# Minibinder variants against an HTH arsR-type domain-containing protein

The target was an HTH arsR-type domain-containing protein from Hyphomicrobiales.

Target sequence: MQKGPLCRHADDAAAFLTAFANSKRIQIMCELLSGELAVGTIAVKVGLSQSALSQHLARLRSLGLVRTRRDKQTIYYSCNSENVRTLFATLDLMFVNPPAKVPLALAHST

Starting binder: SIKEEIKNEFFAFAAQMLANQIKNGEPVDVKATMETVRDFFLMKYDEKYDDYIEKVYKEALPYYEKVIKEILQ

Predicted starting complex, target first:
Amino acid sequence: MQKGPLCRHADDAAAFLTAFANSKRIQIMCELLSGELAVGTIAVKVGLSQSALSQHLARLRSLGLVRTRRDKQTIYYSCNSENVRTLFATLDLMFVNPPAKVPLALAHST
Amino acid sequence: SIKEEIKNEFFAFAAQMLANQIKNGEPVDVKATMETVRDFFLMKYDEKYDDYIEKVYKEALPYYEKVIKEILQ
Repeated sequence: MQKGPLCRHADDAAAFLTAFANSKRIQIMCELLSGELAVGTIAVKVGLSQSALSQHLARLRSLGLVRTRRDKQTIYYSCNSENVRTLFATLDLMFVNPPAKVPLALAHST
Repeated sequence: SIKEEIKNEFFAFAAQMLANQIKNGEPVDVKATMETVRDFFLMKYDEKYDDYIEKVYKEALPYYEKVIKEILQ
């Protein structure tokens, strides 16, 4: 069987997936896929101090997964990645009807 | 002064974020870090300090690029 594109791009794929090997970064991206949000709003929604949120946002920015827009003293973040949308759509499918080992709360998130 | 506070705290916060990246075995990204720190300070302080915060960012970026390059060699 011939190797597909994933095997030729393993380093890039691993870097992309590593962005989401953190529950808070998944939560941040869930919020940002719904639309642009101010940093303060993100912090409240995911339960982080703005200092702690900054560390996660720097990581997401480093991977090119978010962009920013400023309006006066407010900084807005948004997700500009179709790859993230595709991954999260797949993850939604996996956790709508997960194996019995997944917490019930995740099975009803849709 | 408020400007002294801004500069000292900017450099300290940037150093803490970069140190955390090293500690956690993450790729160290000075530019993304400095941009995120700049955003934090632009939100935290009155907009009359915007030009000064930008000046501090422009000083911090090459400084930490050099520091990190030396650490990772």

All structures were computed, as was each verdict of stronger, weaker or unchanged binding; nothing was measured.

## Round 1: A32Y and E35Y

In binder helix 2, A32 lay against target R61 and S62, and E35 formed a salt bridge with R61. Changing both to tyrosine was strongly disfavored by the calculation. The variant could not be placed reliably. Crowding or the lost charge may have been responsible, but neither swap was tested alone.

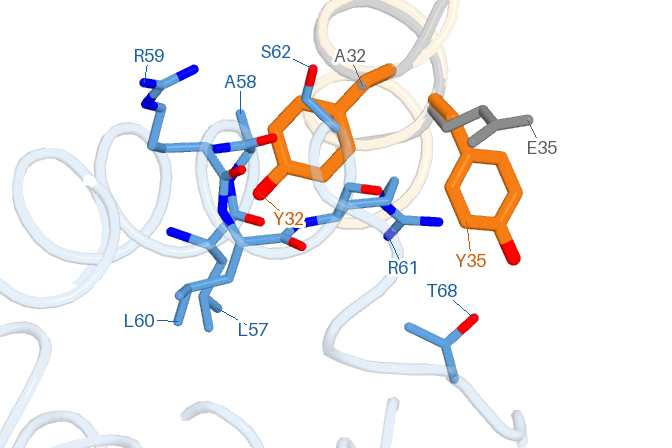
A32Y and E35Y overlaid on the earlier pose near target R61 and S62, with old side chains gray, new ones orange and target residues blue. Here and below, any dashes link polar atoms that lie close in one sampled model; the description keeps to bonds found in a majority of the models.

## Round 2: Q21N

Q21, in binder helix 1, grazed target Q55. Shortening it to asparagine was predicted to be neutral. N21 remained marginal, although binder N20 gained a hydrogen bond to Q55. The starting design stayed the incumbent.

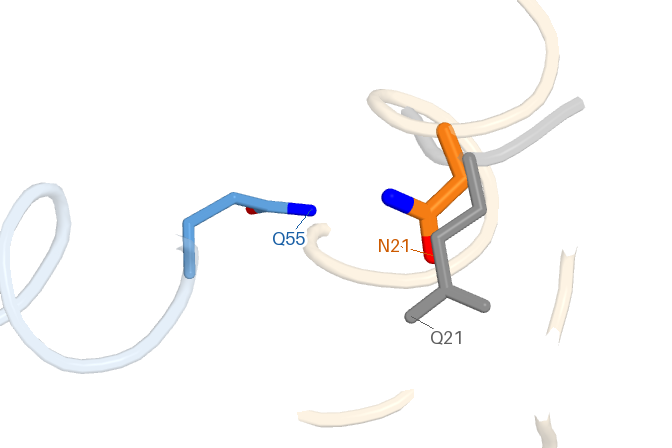
Q21N beside target Q55.

## Round 3: D39W and F40S

In binder helix 2, D39 paired with target R61, touched I75 and hydrogen-bonded to Y77, while F40 skimmed target Q50 and S54. Predicted binding was far weaker after both swaps. No dependable arrangement emerged, leaving the added bulk and the lost phenyl ring as possible causes.

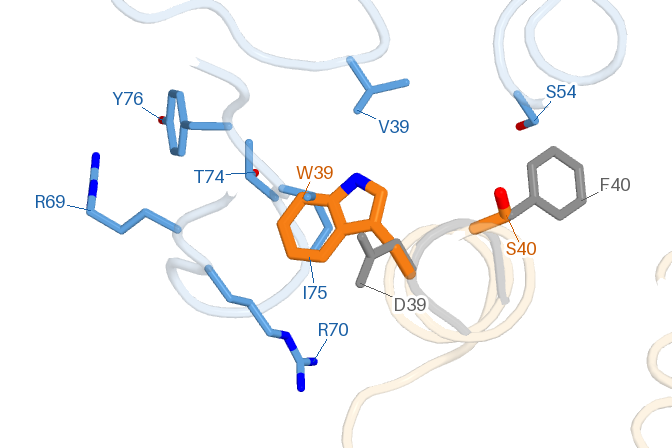
D39W and F40S overlaid on the earlier pose near target V39, S54 and I75.

## Round 4: T33V and L42W

Binder T33 brushed target A58, and L42, further along helix 2, rested on target R70. The calculation favored the pair of swaps, and this variant became the incumbent. V33 stayed peripheral and W42 lay against R70. Binder F40 settled onto target V39 and S54, and binder N20 hydrogen-bonded to target Q55. An aromatic ring plausibly suits arginine's flat, charged group, though neither swap was isolated.

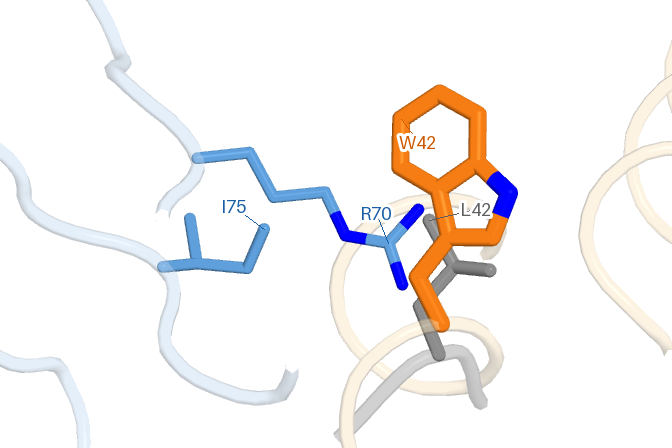
L42W with target R70 and I75.

## Round 5: D29L

Binder loop residue D29 touched and hydrogen-bonded to target S62. Leucine was predicted to be highly deleterious. It contacted target R59 and S62, but its side chain could not hydrogen-bond, and binder N20, T36 and D39 lost their hydrogen bonds too. The aspartate may have helped align the wider interface.

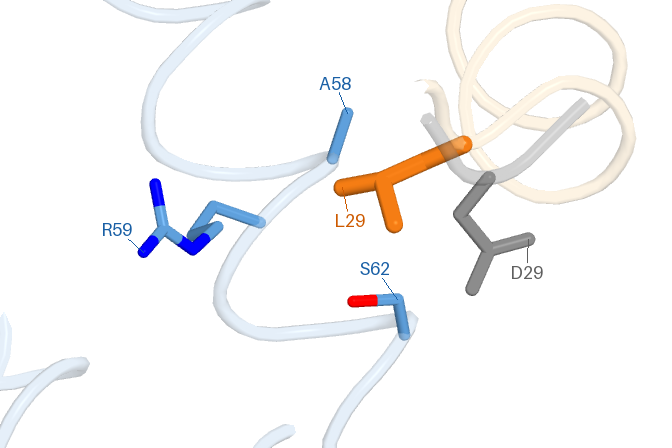
D29L with target A58, R59 and S62.

## Round 6: E26P

E26, in the same binder loop, made glancing contact with target R59. With proline, predicted binding was weaker. P26 was equally marginal, while binder P27 and W42 gained backbone hydrogen bonds to target R59 and Q73, respectively. These contacts did not explain the decline.

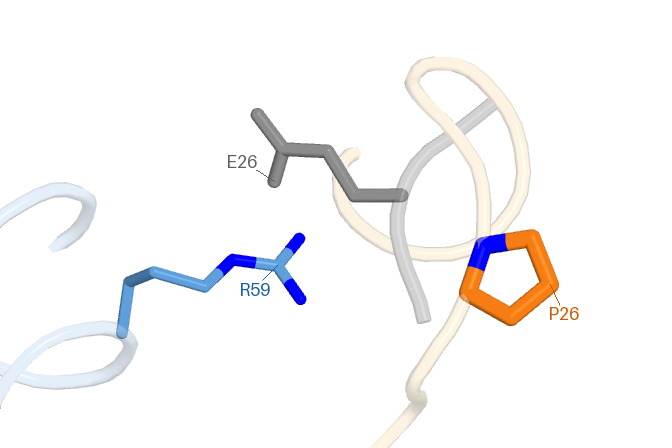
E26P beside target R59.

## Round 7: W42F

The incumbent's W42 leaned on target R70. Phenylalanine made little difference to predicted binding, and tryptophan was retained. F42 held the same contact, suggesting that a smaller ring sufficed, although binder D39 lost its hydrogen bond to target Y77.

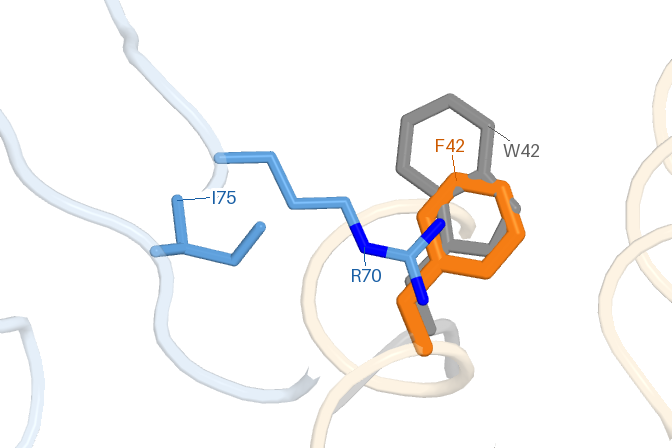
W42F with target R70 and I75.

## Round 8: F13D and T36A

F13, in binder helix 1, covered target S51 and S54. T36, in helix 2, sat against target S54 and A58 and hydrogen-bonded to R61. The calculation heavily disfavored the double swap. It yielded no trustworthy pose, perhaps because both changes removed packing around S54.

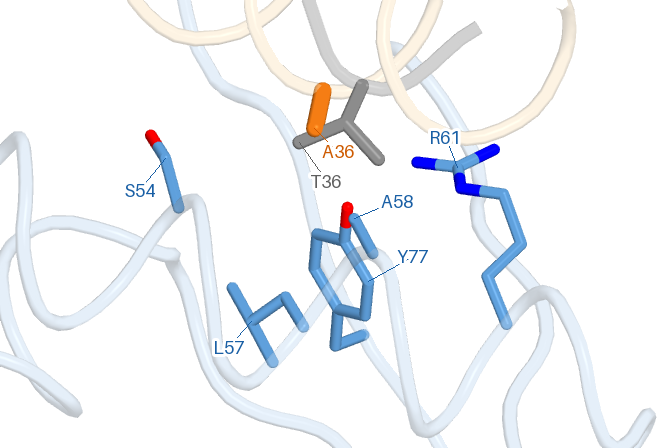
T36A with target S54, A58 and R61.

## Round 9: F13S and M43F

Binder F13, over target S51 and S54, was swapped together with M43, which reached from helix 2 to target V39 and I75. The combination was predicted to be deleterious. S13 made no lasting contact, F43 met target V39 and Q50 but left I75, and binder F40 picked up target L53. Packing lost at either swapped position could explain the result.

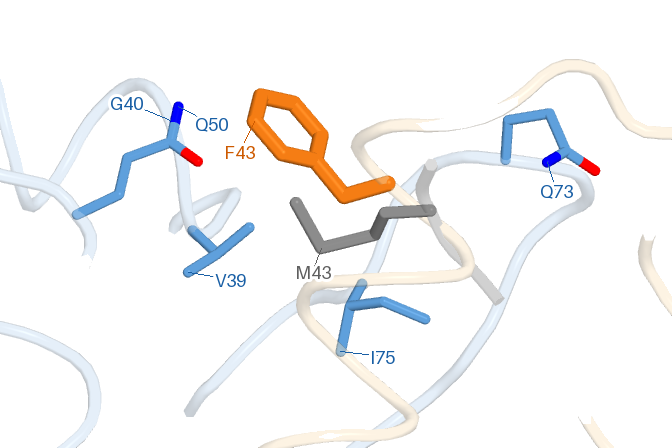
M43F with target V39, Q50 and I75.

## Round 10: Q21F

Binder Q21 still only skirted target Q55. Predicted binding was stronger with phenylalanine, which joined the incumbent. F21 spread across target Q55, A58 and R59. The ring probably covered a stretch of helix that glutamine and asparagine had left exposed.

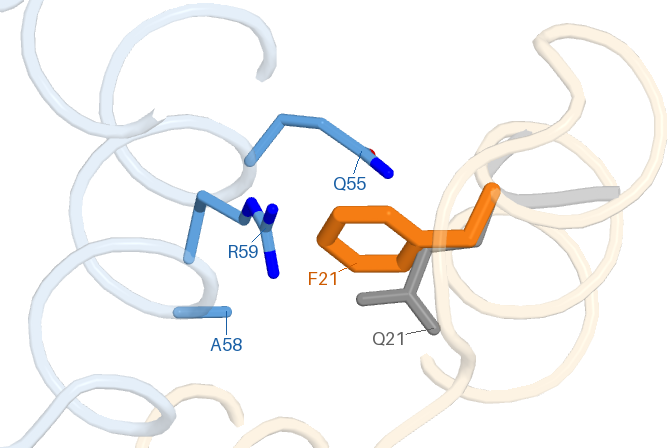
Q21F with target Q55, A58 and R59.

## Round 11: T36N and F40M

Binder T36 contacted target S54, A58 and R61, and binder F40 nestled among target V39, Q50 and S54. Together, the swaps were disfavored by the calculation. N36 kept A58 and hydrogen-bonded to target Y77, while M40 kept only S54. Binder F13, A32 and D39 also lost contacts, suggesting a looser fit that could not be assigned to either swap.

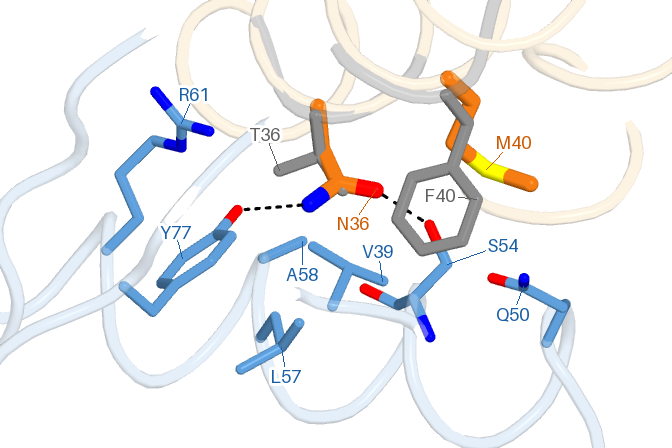
T36N and F40M with target V39, S54, A58 and Y77.

## Round 12: D39L

Binder D39 had a salt bridge to target R61, a hydrogen bond to Y77 and contact with I75. Leucine was predicted to be neutral and was not carried forward. It lay against target T68 and I75, and binder T36 lost its hydrogen bond to R61. Nonpolar packing apparently compensated for the missing polar interactions.

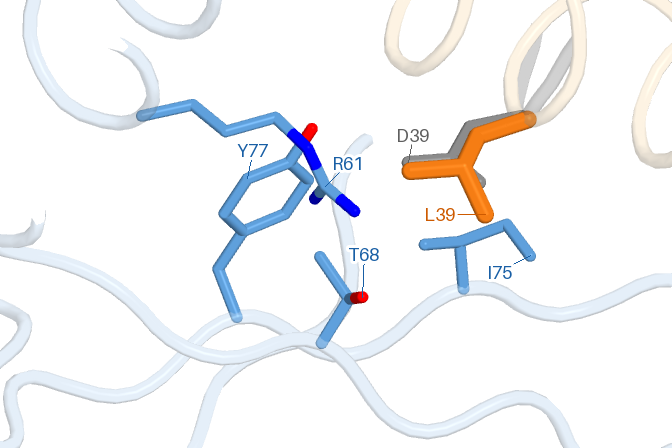
D39L with target R61, T68, I75 and Y77.

## Round 13: T36M

Binder T36, seated on target S54 and A58 and hydrogen-bonded to R61, was now changed alone. Predicted binding became much weaker. M36 reached target S54, L57, A58 and Y77, but binder P27, A32 and D39 lost interactions with target R59, R61 and Y77, respectively. The longer side chain may have propped the surfaces apart despite touching more itself.

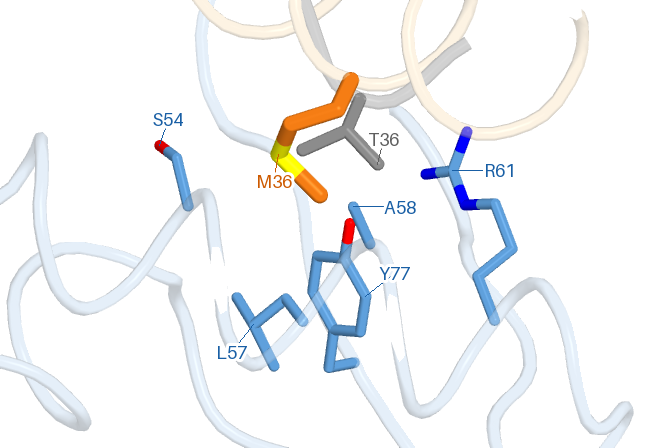
T36M with target S54, L57, A58 and Y77.

## Round 14: D46N

D46, in the binder loop after helix 2, scarcely reached target Q73. The calculation had no clear preference between aspartate and asparagine, so the incumbent stood. N46 was just as peripheral, suggesting that the charge mattered little.

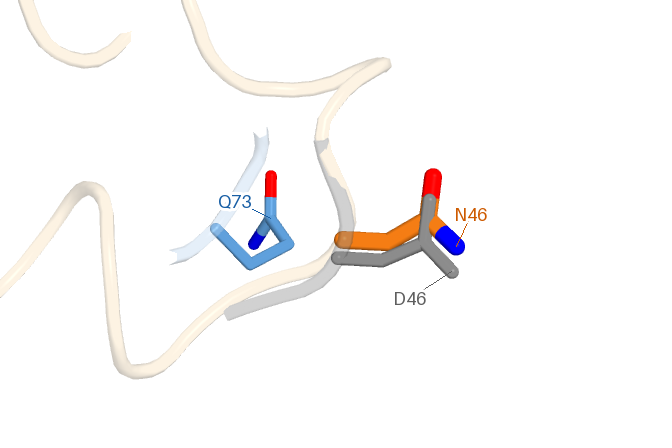
D46N beside target Q73.

## Round 15: F41H

F41, in binder helix 2, had no persistent contact with the target. Histidine was predicted to be beneficial and entered the incumbent. H41 also stayed out of the interface, but binder W42 gained contact with target I75, and binder E47 with target K72. The effect may have been indirect; the contacts did not reveal how.

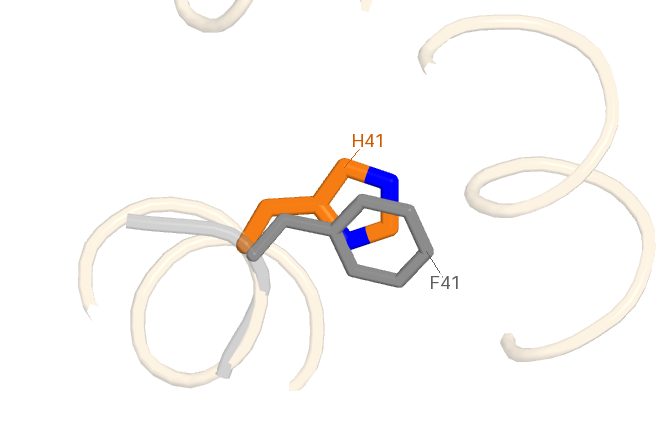
F41H, with no target residue near enough to draw.

## Round 16: M43I and E47Q

Binder M43 touched target V39 and I75, and E47, in binder helix 3, rested on target K72. Predicted binding was essentially unchanged, and neither swap was kept. I43 and Q47 preserved those contacts, consistent with isoleucine supplying a similar nonpolar surface and glutamine a similar shape.

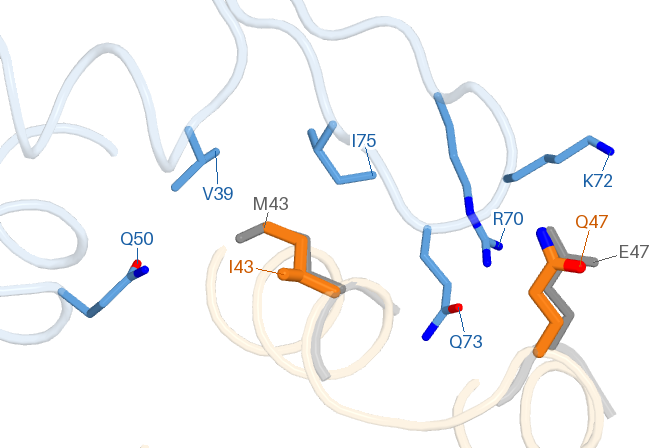
M43I and E47Q with target V39, K72 and I75.

## Round 17: W42D and E47W

Binder W42 spanned target R70 and I75, while binder E47 adjoined target K72. These swaps were predicted to be severely deleterious. Binder D42 and D39 formed salt bridges with R70, and W47 met target R70, Q73 and I75, hydrogen-bonding to the Q73 backbone. However, binder R38 came near the like-charged R70, and binder F13, F21 and P27 lost contacts. Repulsion and a shifted fit may have outweighed the local gains.

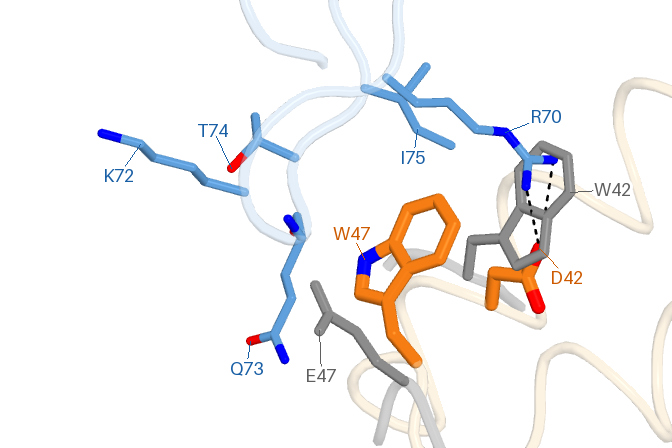
W42D and E47W with target R70, K72, Q73 and I75.

## Round 18: D46H

Binder D46, at the fringe of target Q73, was swapped for histidine. The change was predicted to be neutral and was not retained. H46 hardly engaged Q73, and binder E47 parted from target K72, suggesting a tolerant edge of the interface.

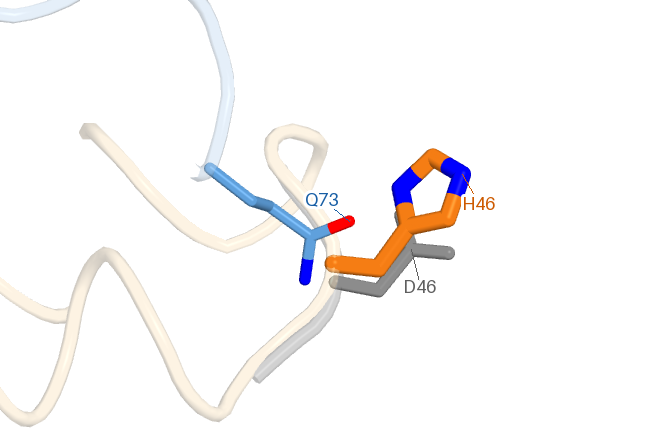
D46H beside target Q73.

## Round 19: M43S

Binder M43 bridged target V39 and I75. The calculation disfavored serine. S43 only grazed target Q73 and I75, and binder F40 withdrew from target V39, S54 and L57. Lost hydrophobic packing probably outweighed the gains elsewhere, which included backbone hydrogen bonds from binder W42 and E47 to Q73.

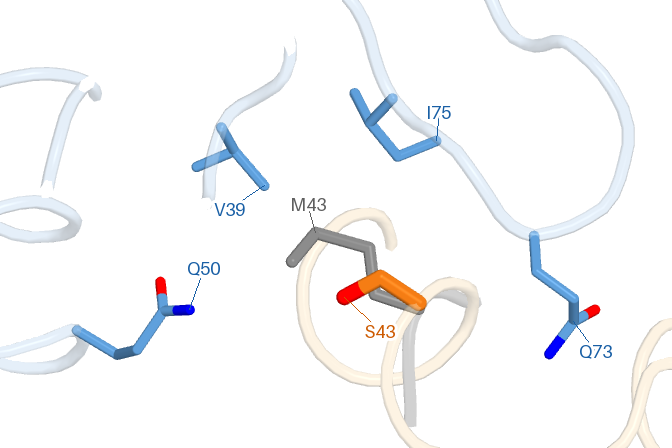
M43S with target V39, Q73 and I75.

## Final design

The best-ranked variant came from round 15 and carried Q21F, T33V, F41H and L42W. Its predicted binding was far stronger than the starting design's, and its interface was modelled with confidence.

Final binder: SIKEEIKNEFFAFAAQMLANFIKNGEPVDVKAVMETVRDFHWMKYDEKYDDYIEKVYKEALPYYEKVIKEILQ

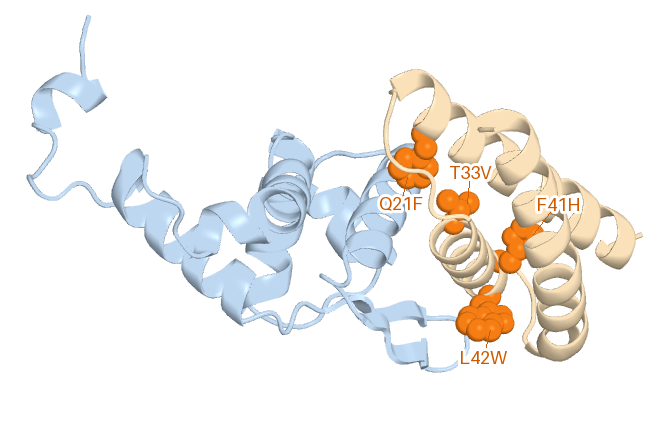
The final complex, with the target pale blue, the binder pale orange and side chains that differ from the start as orange spheres.

## What the predictions favored

Along the target helix spanning Q50 to S62, the predictions favored phenylalanine at binder position 21, compact threonine at 36 and hydrogen-bonding aspartate at 29. Binder F13, A32, E35 and F40 also lined this surface, and variants replacing them fared worse, though always in double swaps.

Toward the target strands, the calculation preferred designs with an aromatic ring at binder position 42 against target R70, and methionine or isoleucine at 43 against target V39 and I75. Binder position 39 accepted aspartate or leucine, 46 was permissive, and histidine was favored at 41 without steady target contact.

The predictions argued against leucine at binder position 29, proline at 26, long methionine at 36 and small, polar serine at 43. Paired tyrosines at 32 and 35, or moving the tryptophan from 42 to 47 and leaving aspartate behind, were also disfavored. New local contacts tended not to pay when packing elsewhere was lost.